A binder for this GIY-YIG domain-containing protein from Eubacteriales faces a mixed chemical problem. The site is largely helical, with aromatic rings set among lysines and acidic residues, so covering its hydrophobic surface means accommodating the charges alongside.

The target sequence is: MCYTYIIRCKNNTLYTGYTTDIIRRMEEHKKGINSKYTRAKGFDKLEVFFESDSKSQAMKLEYYIKKLSKSKKIWIINNPEFFIDEVKDKFQISIGKINKS

The binder is a nanobody, whose starting sequence is: EVQLVESGGGVVQPGGSLRLSCAASGFTFSDYNMYWYRQAAGIERELIAAIMKGGRIGYVDSVKGRFTISRDNSENTMYLQMNSLRAEDTGLYYCAREDPLPLPGDLYENYLSWGQGTLVTVSS

The two are predicted to dock like this:
């Protein structure tokens, strides 16, 4: 499974990325490892993430979200199900879940 | 030609209520997702509420529980009921229509049609 995520940094900025391992990637962000952005800005929390069946979908979604305004990113954080429905013609995604096996 | 005309703005005390309207013409209103934005002085426009053509509704947390979006497809009109207004709700309120065809790499602003806005002032 591939994931597209939005995190909040301590300076209240938002960062968008993709990963195949959401738990490992969040630990890296917490430690400031393998991300110049979160090393510089400080990791605060994972706000939301989405699950895709393919790397291509997850990377295209990451690029799509990166181009959005901060207001739209905050919208997505607050309304993830709205967002999924809004983009369903372009992306087939679901809200990511932690601790499901 | 797409036209969006907002109305219902005014001056109101904190805790008061206003009902905004967005009259739409020049397109098949029922086929489009519709959005309310607001803009305080010196700040970028903020998406605050939206209603999809299928009826799904969303809000940002700062207005959730206080604002209610609705639409009447027979009147080609979208509404925003604003209750429990606060000073920080002061601003110019815009309705917007998003075209569902934005391609990757295009500027996001090219996919929004805007009204002229209606001013809401919440003053003590």
């Amino acid at each position: 499974m591939c994931y597209t995520y939005i995190i909040r940094c301590k300076n209240n900025t938002l960062y968008t990325g993709y990963t195949t391992d959401i738990i490992r990637r969040m630990e890296e962000h917490k430690k400031g490892i393998n991300s110049k952005y979160t090393r510089a800005k400080g990791f605060d929390k994972l706000e939301v993430f989405f699950e895709s069946d393919s790397k291509s979908q997850a990377m295209k979604l990451e690029y799509y979200i990166k181009k959005l305004s901060k207001s739209k990113k905050i919208w997505i954080i607050n309304n993830p199900e709205f967002f999924i429905d809004e983009v369903k013609d372009k992306f087939q995604i679901s809200i990511g879940k932690i601790n499901k096996s | 030609e797409v036209q969006l005309v907002e109305s219902g703005g005014g001056v109101v005390q904190p805790g008061g209520s206003l009902r905004l309207s967005c009259a739409a013409s020049g397109f098949t209103f029922s086929d489009y997702n519709m959005y309310w934005y607001r803009q305080a002085a010196g700040i970028e426009r903020e998406l605050i509420a939206a209603i999809m053509k299928g009826g799904r509704i969303g809000y940002v947390d700062s207005v959730k529980g206080r604002f209610t979006i609705s639409r009447d497809n027979s009147e080609n009109t979208m509404y925003l009921q604003m209750n429990s207004l606060r000073a920080e709700d002061t601003g110019l309120y815009y309705c917007a229509r998003e075209d569902p065809l934005p391609l990757p790499g295009d500027l996001y602003e090219n996919y929004l049609s805007w009204g002229q806005g209606t001013l809401v002032t919440v003053s003590s």

All structures and effects on binding here are computed, and none has been tested at the bench. Numbering runs sequentially along each chain and follows no antibody scheme. Each step is compared with the working design, the best variant up to that point.

For p.Gly58Ala, the predicted change in binding is a large decrease. This CDR2 glycine lies just against the target's Trp75, Asn79 and Phe82, and the variant cannot be placed reliably. There may be no room for even a methyl group, and the starting design stays.

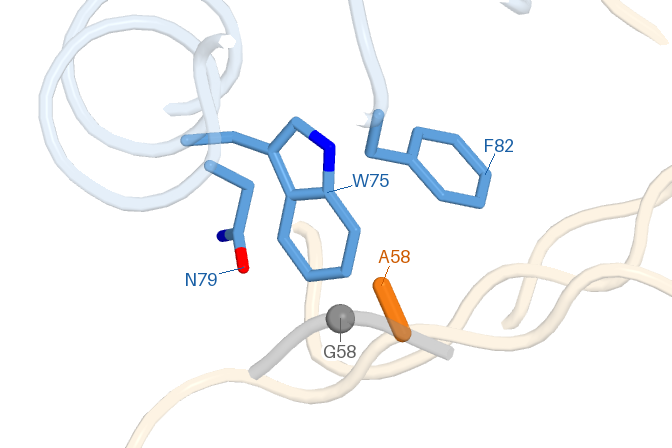
The p.Gly58Ala site, with the old residue gray, the new one orange, and target Trp75, Asn79 and Phe82 blue. Here and below, any dashes link polar atoms that lie close in one sampled model; the description keeps to bonds found in a majority of the models.

Combining p.Gly58Val with p.Gly105Trp is predicted to be very detrimental to binding. Gly105 in CDR3 has no stable partner, and the variant has no dependable binding mode. Valine plausibly crowds the same spot as alanine, though the tryptophan may contribute.

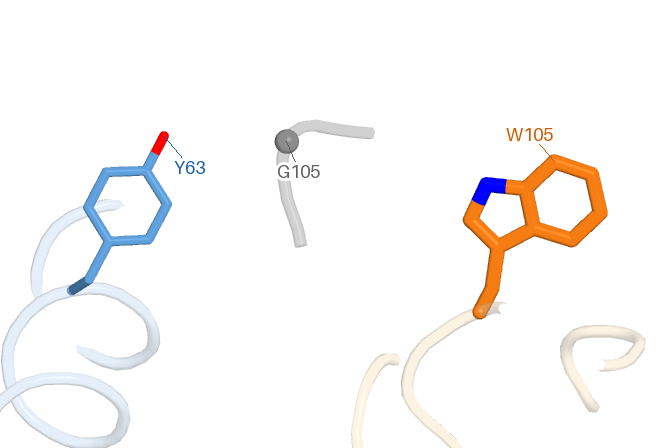
The p.Gly105Trp substitution near target Tyr63, with the variant laid onto the earlier pose.

The variant with p.Arg56Pro and p.Tyr59Asn is expected to bind far less avidly. In CDR2, Arg56 lies against target Phe82 and forms a salt bridge with Asp85, while Tyr59 makes a backbone hydrogen bond to target Asn79. The new geometry is uncertain, but proline removes the charge and could distort the neighbouring backbone.

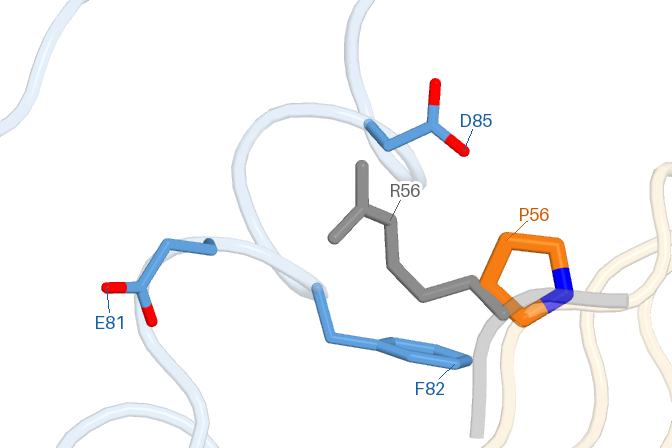
The p.Arg56Pro substitution beside target Glu81, Phe82 and Asp85.

With p.Arg56Gln and p.Gly105Asn, the predicted strength of binding shrinks. No trustworthy complex emerges, but glutamine cannot replace arginine's salt bridge to target Asp85. That suggests the charge matters, although position 56 has not changed alone.

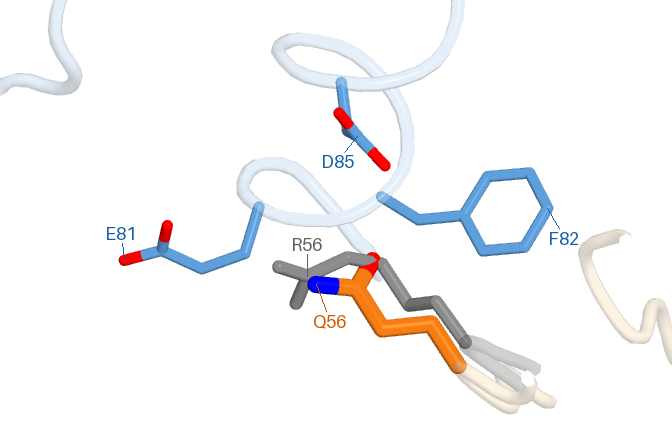
The p.Arg56Gln substitution beside target Glu81, Phe82 and Asp85.

The modelled outcome of p.Pro104Ser with p.Asp106Gly is a gain in binding. Serine grazes target Tyr63 as proline does, and glycine brushes target Lys67 where aspartate has no steady partner. Elsewhere in CDR3, Leu103 gains contact with target Lys90, Tyr108 settles against target Lys72, and Glu109 hydrogen-bonds to target Ser69. The loop may fit more easily, and both substitutions enter the working design.

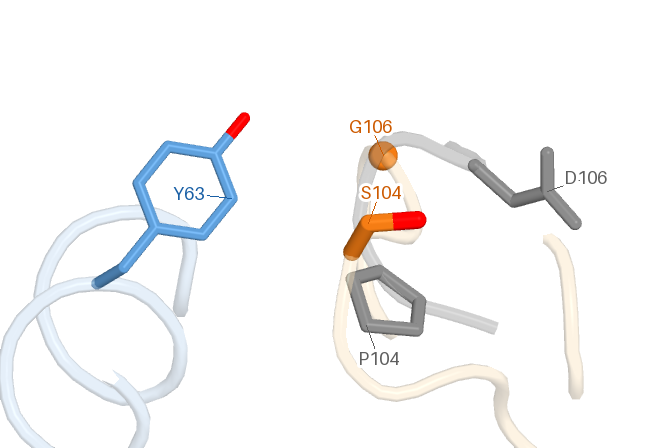
The p.Pro104Ser and p.Asp106Gly substitutions with target Tyr63.

The variant with p.Met52Asp and p.Tyr108Glu would be expected to bind much more weakly. Binder Met52 covers target Phe82, Asp85 and Glu86, while Tyr108 rests on target Leu68 and hydrogen-bonds to Lys72 and Glu86. The variant finds no convincing position, plausibly because it trades packing surface for carboxylates beside an acidic patch.

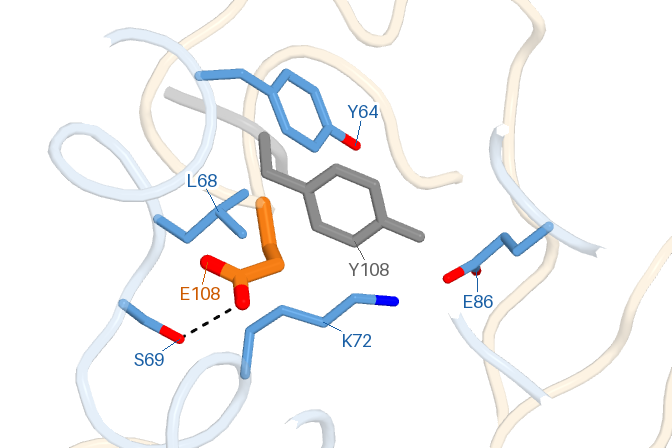
The p.Tyr108Glu substitution among target Tyr64, Leu68, Ser69, Lys72 and Glu86.

For p.Asn33Arg with p.Leu103Trp, the computed change is a decrease in binding. In CDR1, arginine turns a glancing contact with target Glu86 into packing and a hydrogen bond to its backbone. However, tryptophan exchanges leucine's partners, target Lys90 and Phe91, for Tyr64, and binder Met52 leaves target Glu86. The new contacts apparently fail to repay those lost.

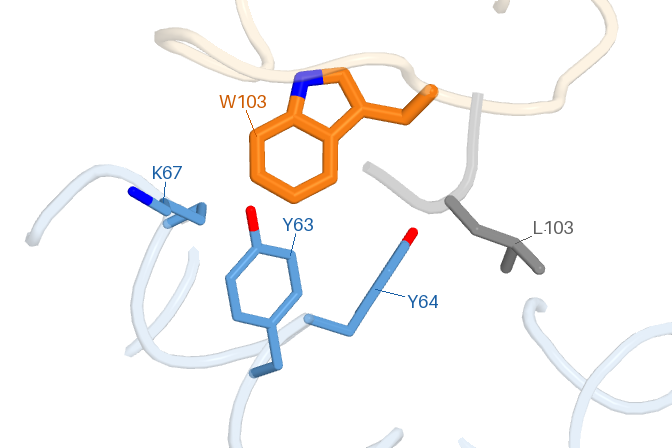
The p.Leu103Trp substitution near target Tyr63, Tyr64 and Lys67, with the old binder laid onto the new pose.

On its own, p.Asn110Leu is predicted to be neutral for binding. Neither side chain at this CDR3 position engages the target consistently, and binder Tyr108 loses contact with target Leu68 at no evident cost. The working design is unchanged.

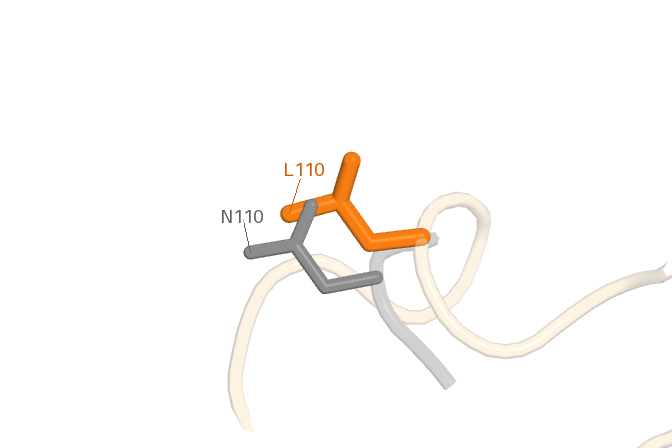
The p.Asn110Leu substitution, with no target residue close enough to draw.

The variant with p.Asn33Thr and p.Tyr59Phe is expected to bind about as well as the working design. Binder residue 33 moves its faint contact from target Glu86 to Phe82. Phenylalanine keeps the backbone hydrogen bond to target Asn79, which needs no tyrosine hydroxyl. Neither substitution is kept.

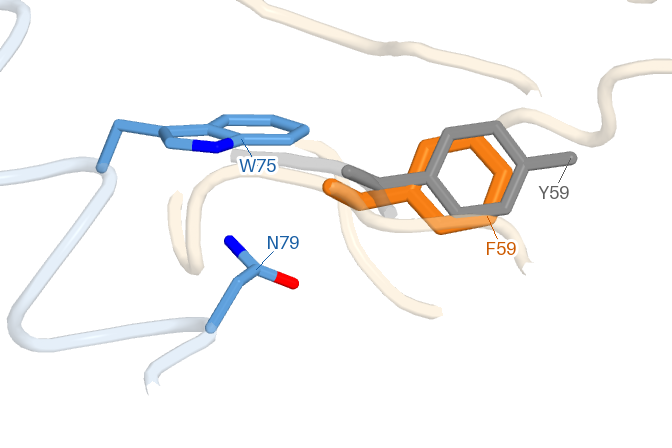
The p.Tyr59Phe substitution beside target Trp75 and Asn79.

With p.Tyr35Asp and p.Ala50Ile, modelled binding strength shrinks sharply. Tyr35 in CDR1 hydrogen-bonds to target Glu86, and Ala50 in CDR2 nestles against target Trp75 and Phe82. Aspartate could repel the glutamate and isoleucine could crowd the rings, but the variant's placement is too uncertain to show either.

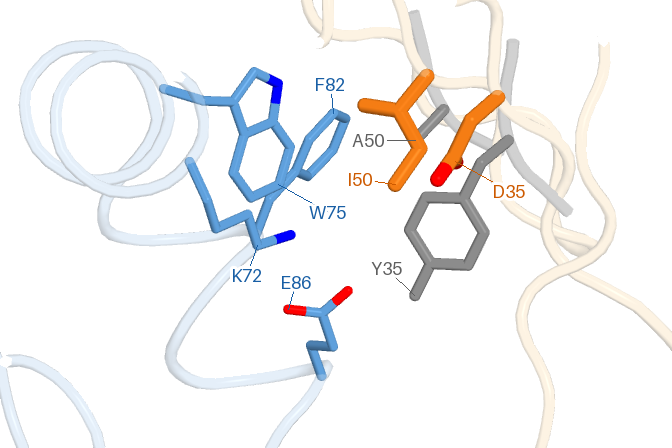
The p.Ala50Ile and p.Tyr35Asp substitutions with target Lys72, Trp75, Phe82 and Glu86.

The predicted outcome of p.Tyr35Lys with p.Ile57Tyr is a large loss of binding. Binder Ile57 only skims target Phe82, and the variant yields no reliable complex. Lysine complements target Glu86 in charge but may lack the shape that positions tyrosine's hydrogen bond. The added bulk at 57 could also be responsible.

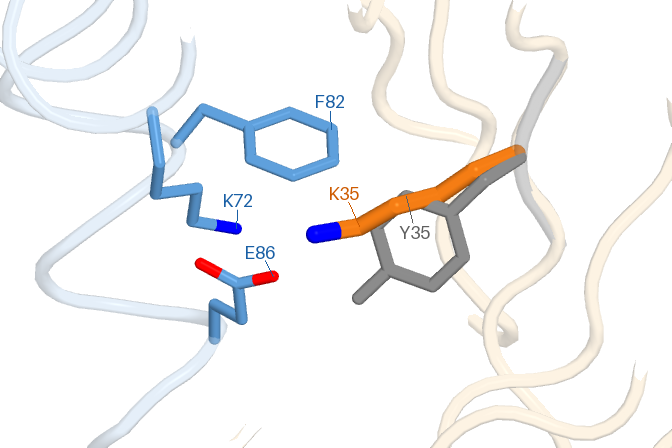
The p.Tyr35Lys substitution near target Lys72, Phe82 and Glu86, with the variant laid onto the earlier pose.

The p.Met52Ser variant is expected to bind more weakly. Serine still meets target Phe82 but no longer reaches Asp85 or Glu86. Binder Arg56 also loses its salt bridge, although framework Val60 gains contact with target Trp75. Methionine's length seems both to cover this patch and to support the neighbouring ion pair.

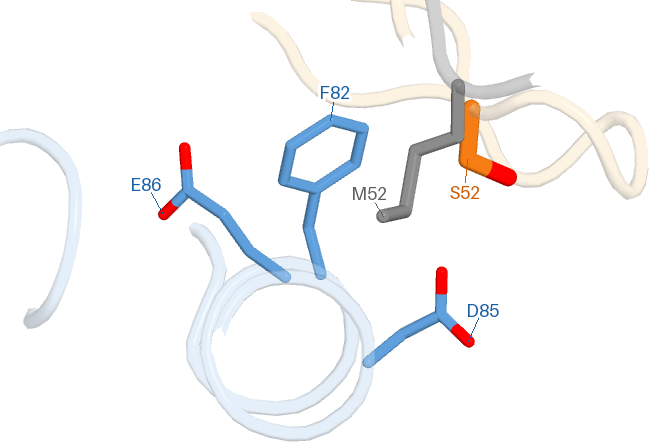
The p.Met52Ser substitution against target Phe82, Asp85 and Glu86.

For p.Met52Glu with p.Gly106Glu, the predicted change in binding is a decrease. Binder Glu52 retains contact with target Phe82 but brings its charge close to Asp85, while Glu106 merely brushes target Tyr64. Binder Tyr35 and Leu47 lose their hydrogen bonds to target Glu86 and Ser71, despite new framework contacts nearby. Charge repulsion is a reasonable suspect.

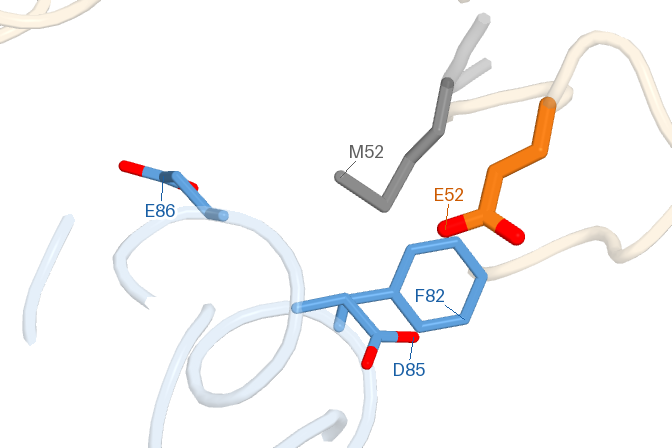
The p.Met52Glu substitution against target Phe82, Asp85 and Glu86.

Together, p.Leu101Met and p.Asn110Leu are computed to be beneficial for binding. Methionine lies on target Tyr64 as leucine does, and position 110 still lacks a steady partner. Binder Leu107 picks up target Ser69, while Tyr108 releases target Leu68. Since p.Asn110Leu alone appears neutral, the gain points to methionine or to the combination, though the contacts do not clearly explain it. Both are carried forward.

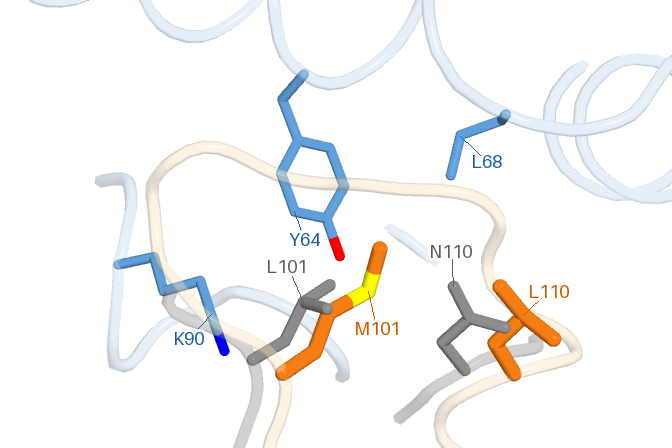
The p.Leu101Met and p.Asn110Leu substitutions with target Tyr64, Leu68 and Lys90.

The p.Ser104Pro variant is predicted to bind more avidly, and becomes the working design. The restored proline gives up serine's faint contacts with target Tyr63 and Lys67, and the binder repositions. Its Glu98 forms a salt bridge with target Lys72, and its Pro100 and Leu103 meet target Lys90 and Tyr63 respectively, while framework Asp61 lets go of target Asn78. Proline probably acts by shaping the loop.

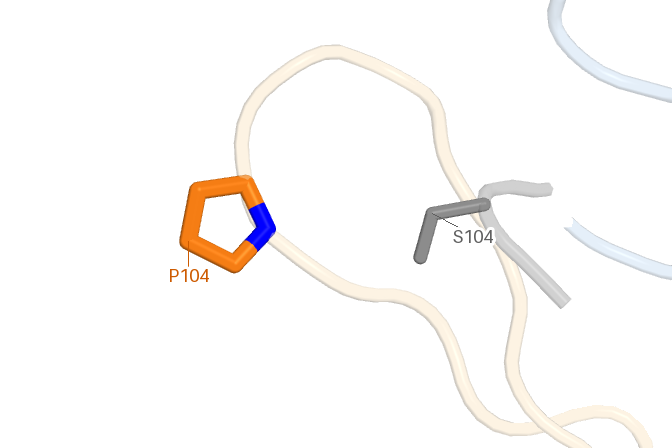
The p.Ser104Pro substitution, with the old binder laid onto the new pose and no target residue close enough to draw.

With p.Leu103Asn, the computed strength of binding shrinks greatly. Leucine sits against target Tyr63, whereas asparagine only grazes Lys90. The binder shifts, regaining its Asp61 contacts but losing the Glu98 salt bridge and Pro100's contact with target Lys90. A hydrophobic side chain of leucine's size seems to anchor this arrangement of CDR3.

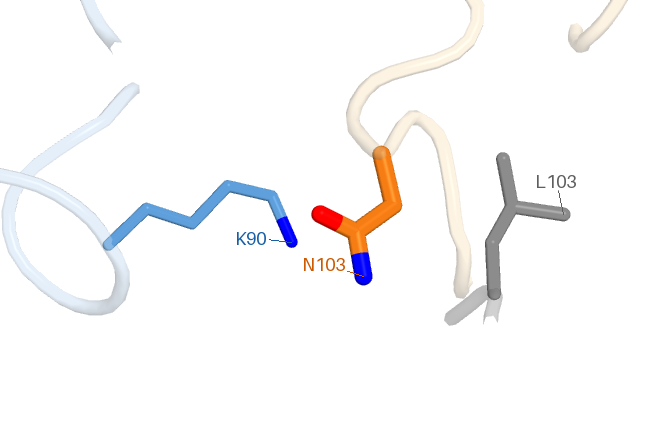
The p.Leu103Asn substitution near target Lys90, with the old binder laid onto the new pose.

The expected outcome of p.Met52Val with p.Gly106Arg is a large loss of binding. Valine keeps methionine's partners, and residue 106 moves its light contact from target Lys60 to Lys67. The binder shifts, gaining a salt bridge from its Lys53 to target Asp89 but losing the Glu98 salt bridge and Leu47's hydrogen bond. Arginine may sit poorly among lysines, though valine's branched shape could also matter.

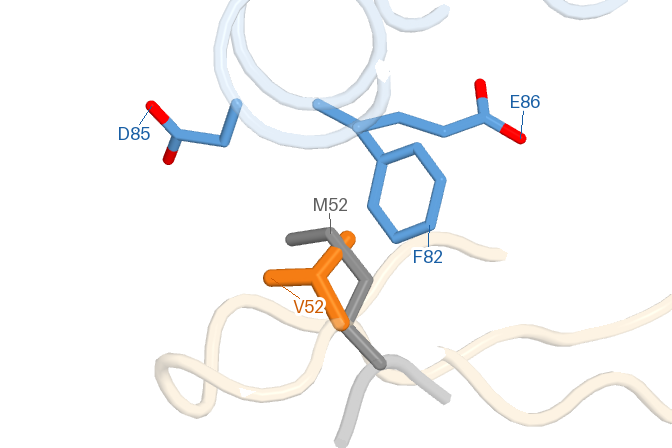
The p.Met52Val substitution against target Phe82, Asp85 and Glu86.

The variant with p.Ile51Asn and p.Tyr108Lys would be expected to bind far more weakly. In the working design, Tyr108 lies among target Tyr64, Lys90 and Phe91, while Ile51 hardly reaches target Phe82. The variant's position is unresolved. Lysine would replace an aromatic ring with a like charge near target Lys90, and asparagine might unsettle CDR2.

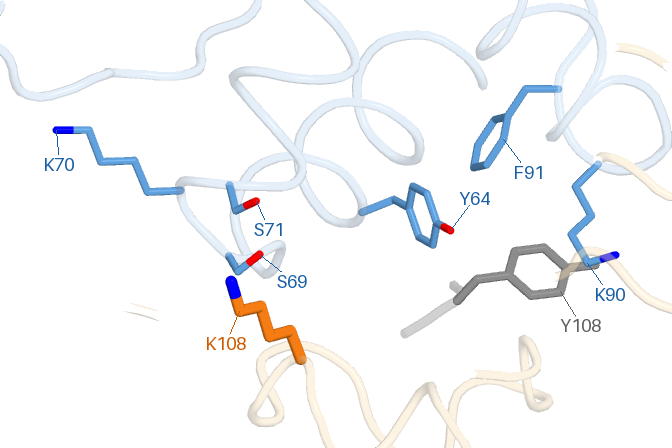
The p.Tyr108Lys substitution near target Tyr64, Lys90 and Phe91, with the variant laid onto the earlier pose.

The best design of the series carries p.Leu101Met, p.Asp106Gly and p.Asn110Leu, and is predicted to bind far better than the start. Its sequence is: EVQLVESGGGVVQPGGSLRLSCAASGFTFSDYNMYWYRQAAGIERELIAAIMKGGRIGYVDSVKGRFTISRDNSENTMYLQMNSLRAEDTGLYYCAREDPMPLPGGLYELYLSWGQGTLVTVSS

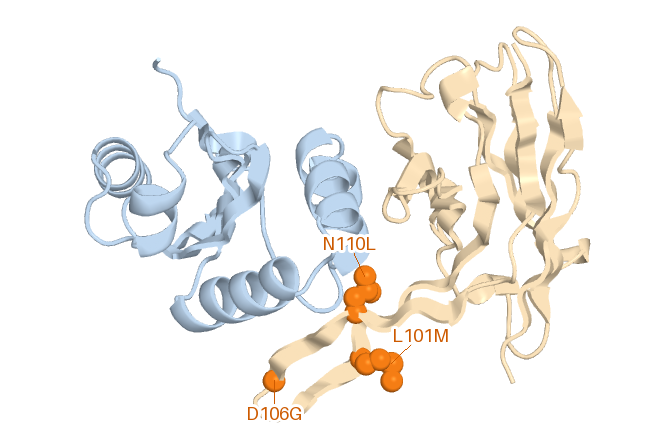
The final complex, with the target pale blue, the binder pale orange and the side chains that differ from the start as orange spheres.

The predictions favor a close fit over the target's Trp75 and Phe82, with small binder residues at Ala50 and Gly58, flanked by framework Leu47 and Val60. The target's acidic Asp85 and Glu86 are best met by a hydrogen-bonding Tyr35, a long, uncharged Met52 and a positive Arg56. Binder position 59 accepts tyrosine or phenylalanine.

In CDR3, they favor hydrophobic coverage of target Tyr63 by Leu103 and Leu107, and of target Tyr64 by Pro100, Tyr108 and Leu110, with Glu98 paired to target Lys72. Met101, Pro104 and Gly106 appear to serve mainly through loop shape. Although many substitutions come only in pairs, the models argue against extra bulk at binder positions 50 and 58, short or acidic side chains at 52, charges at 35, 106 and 108, and a polar or oversized residue at 103.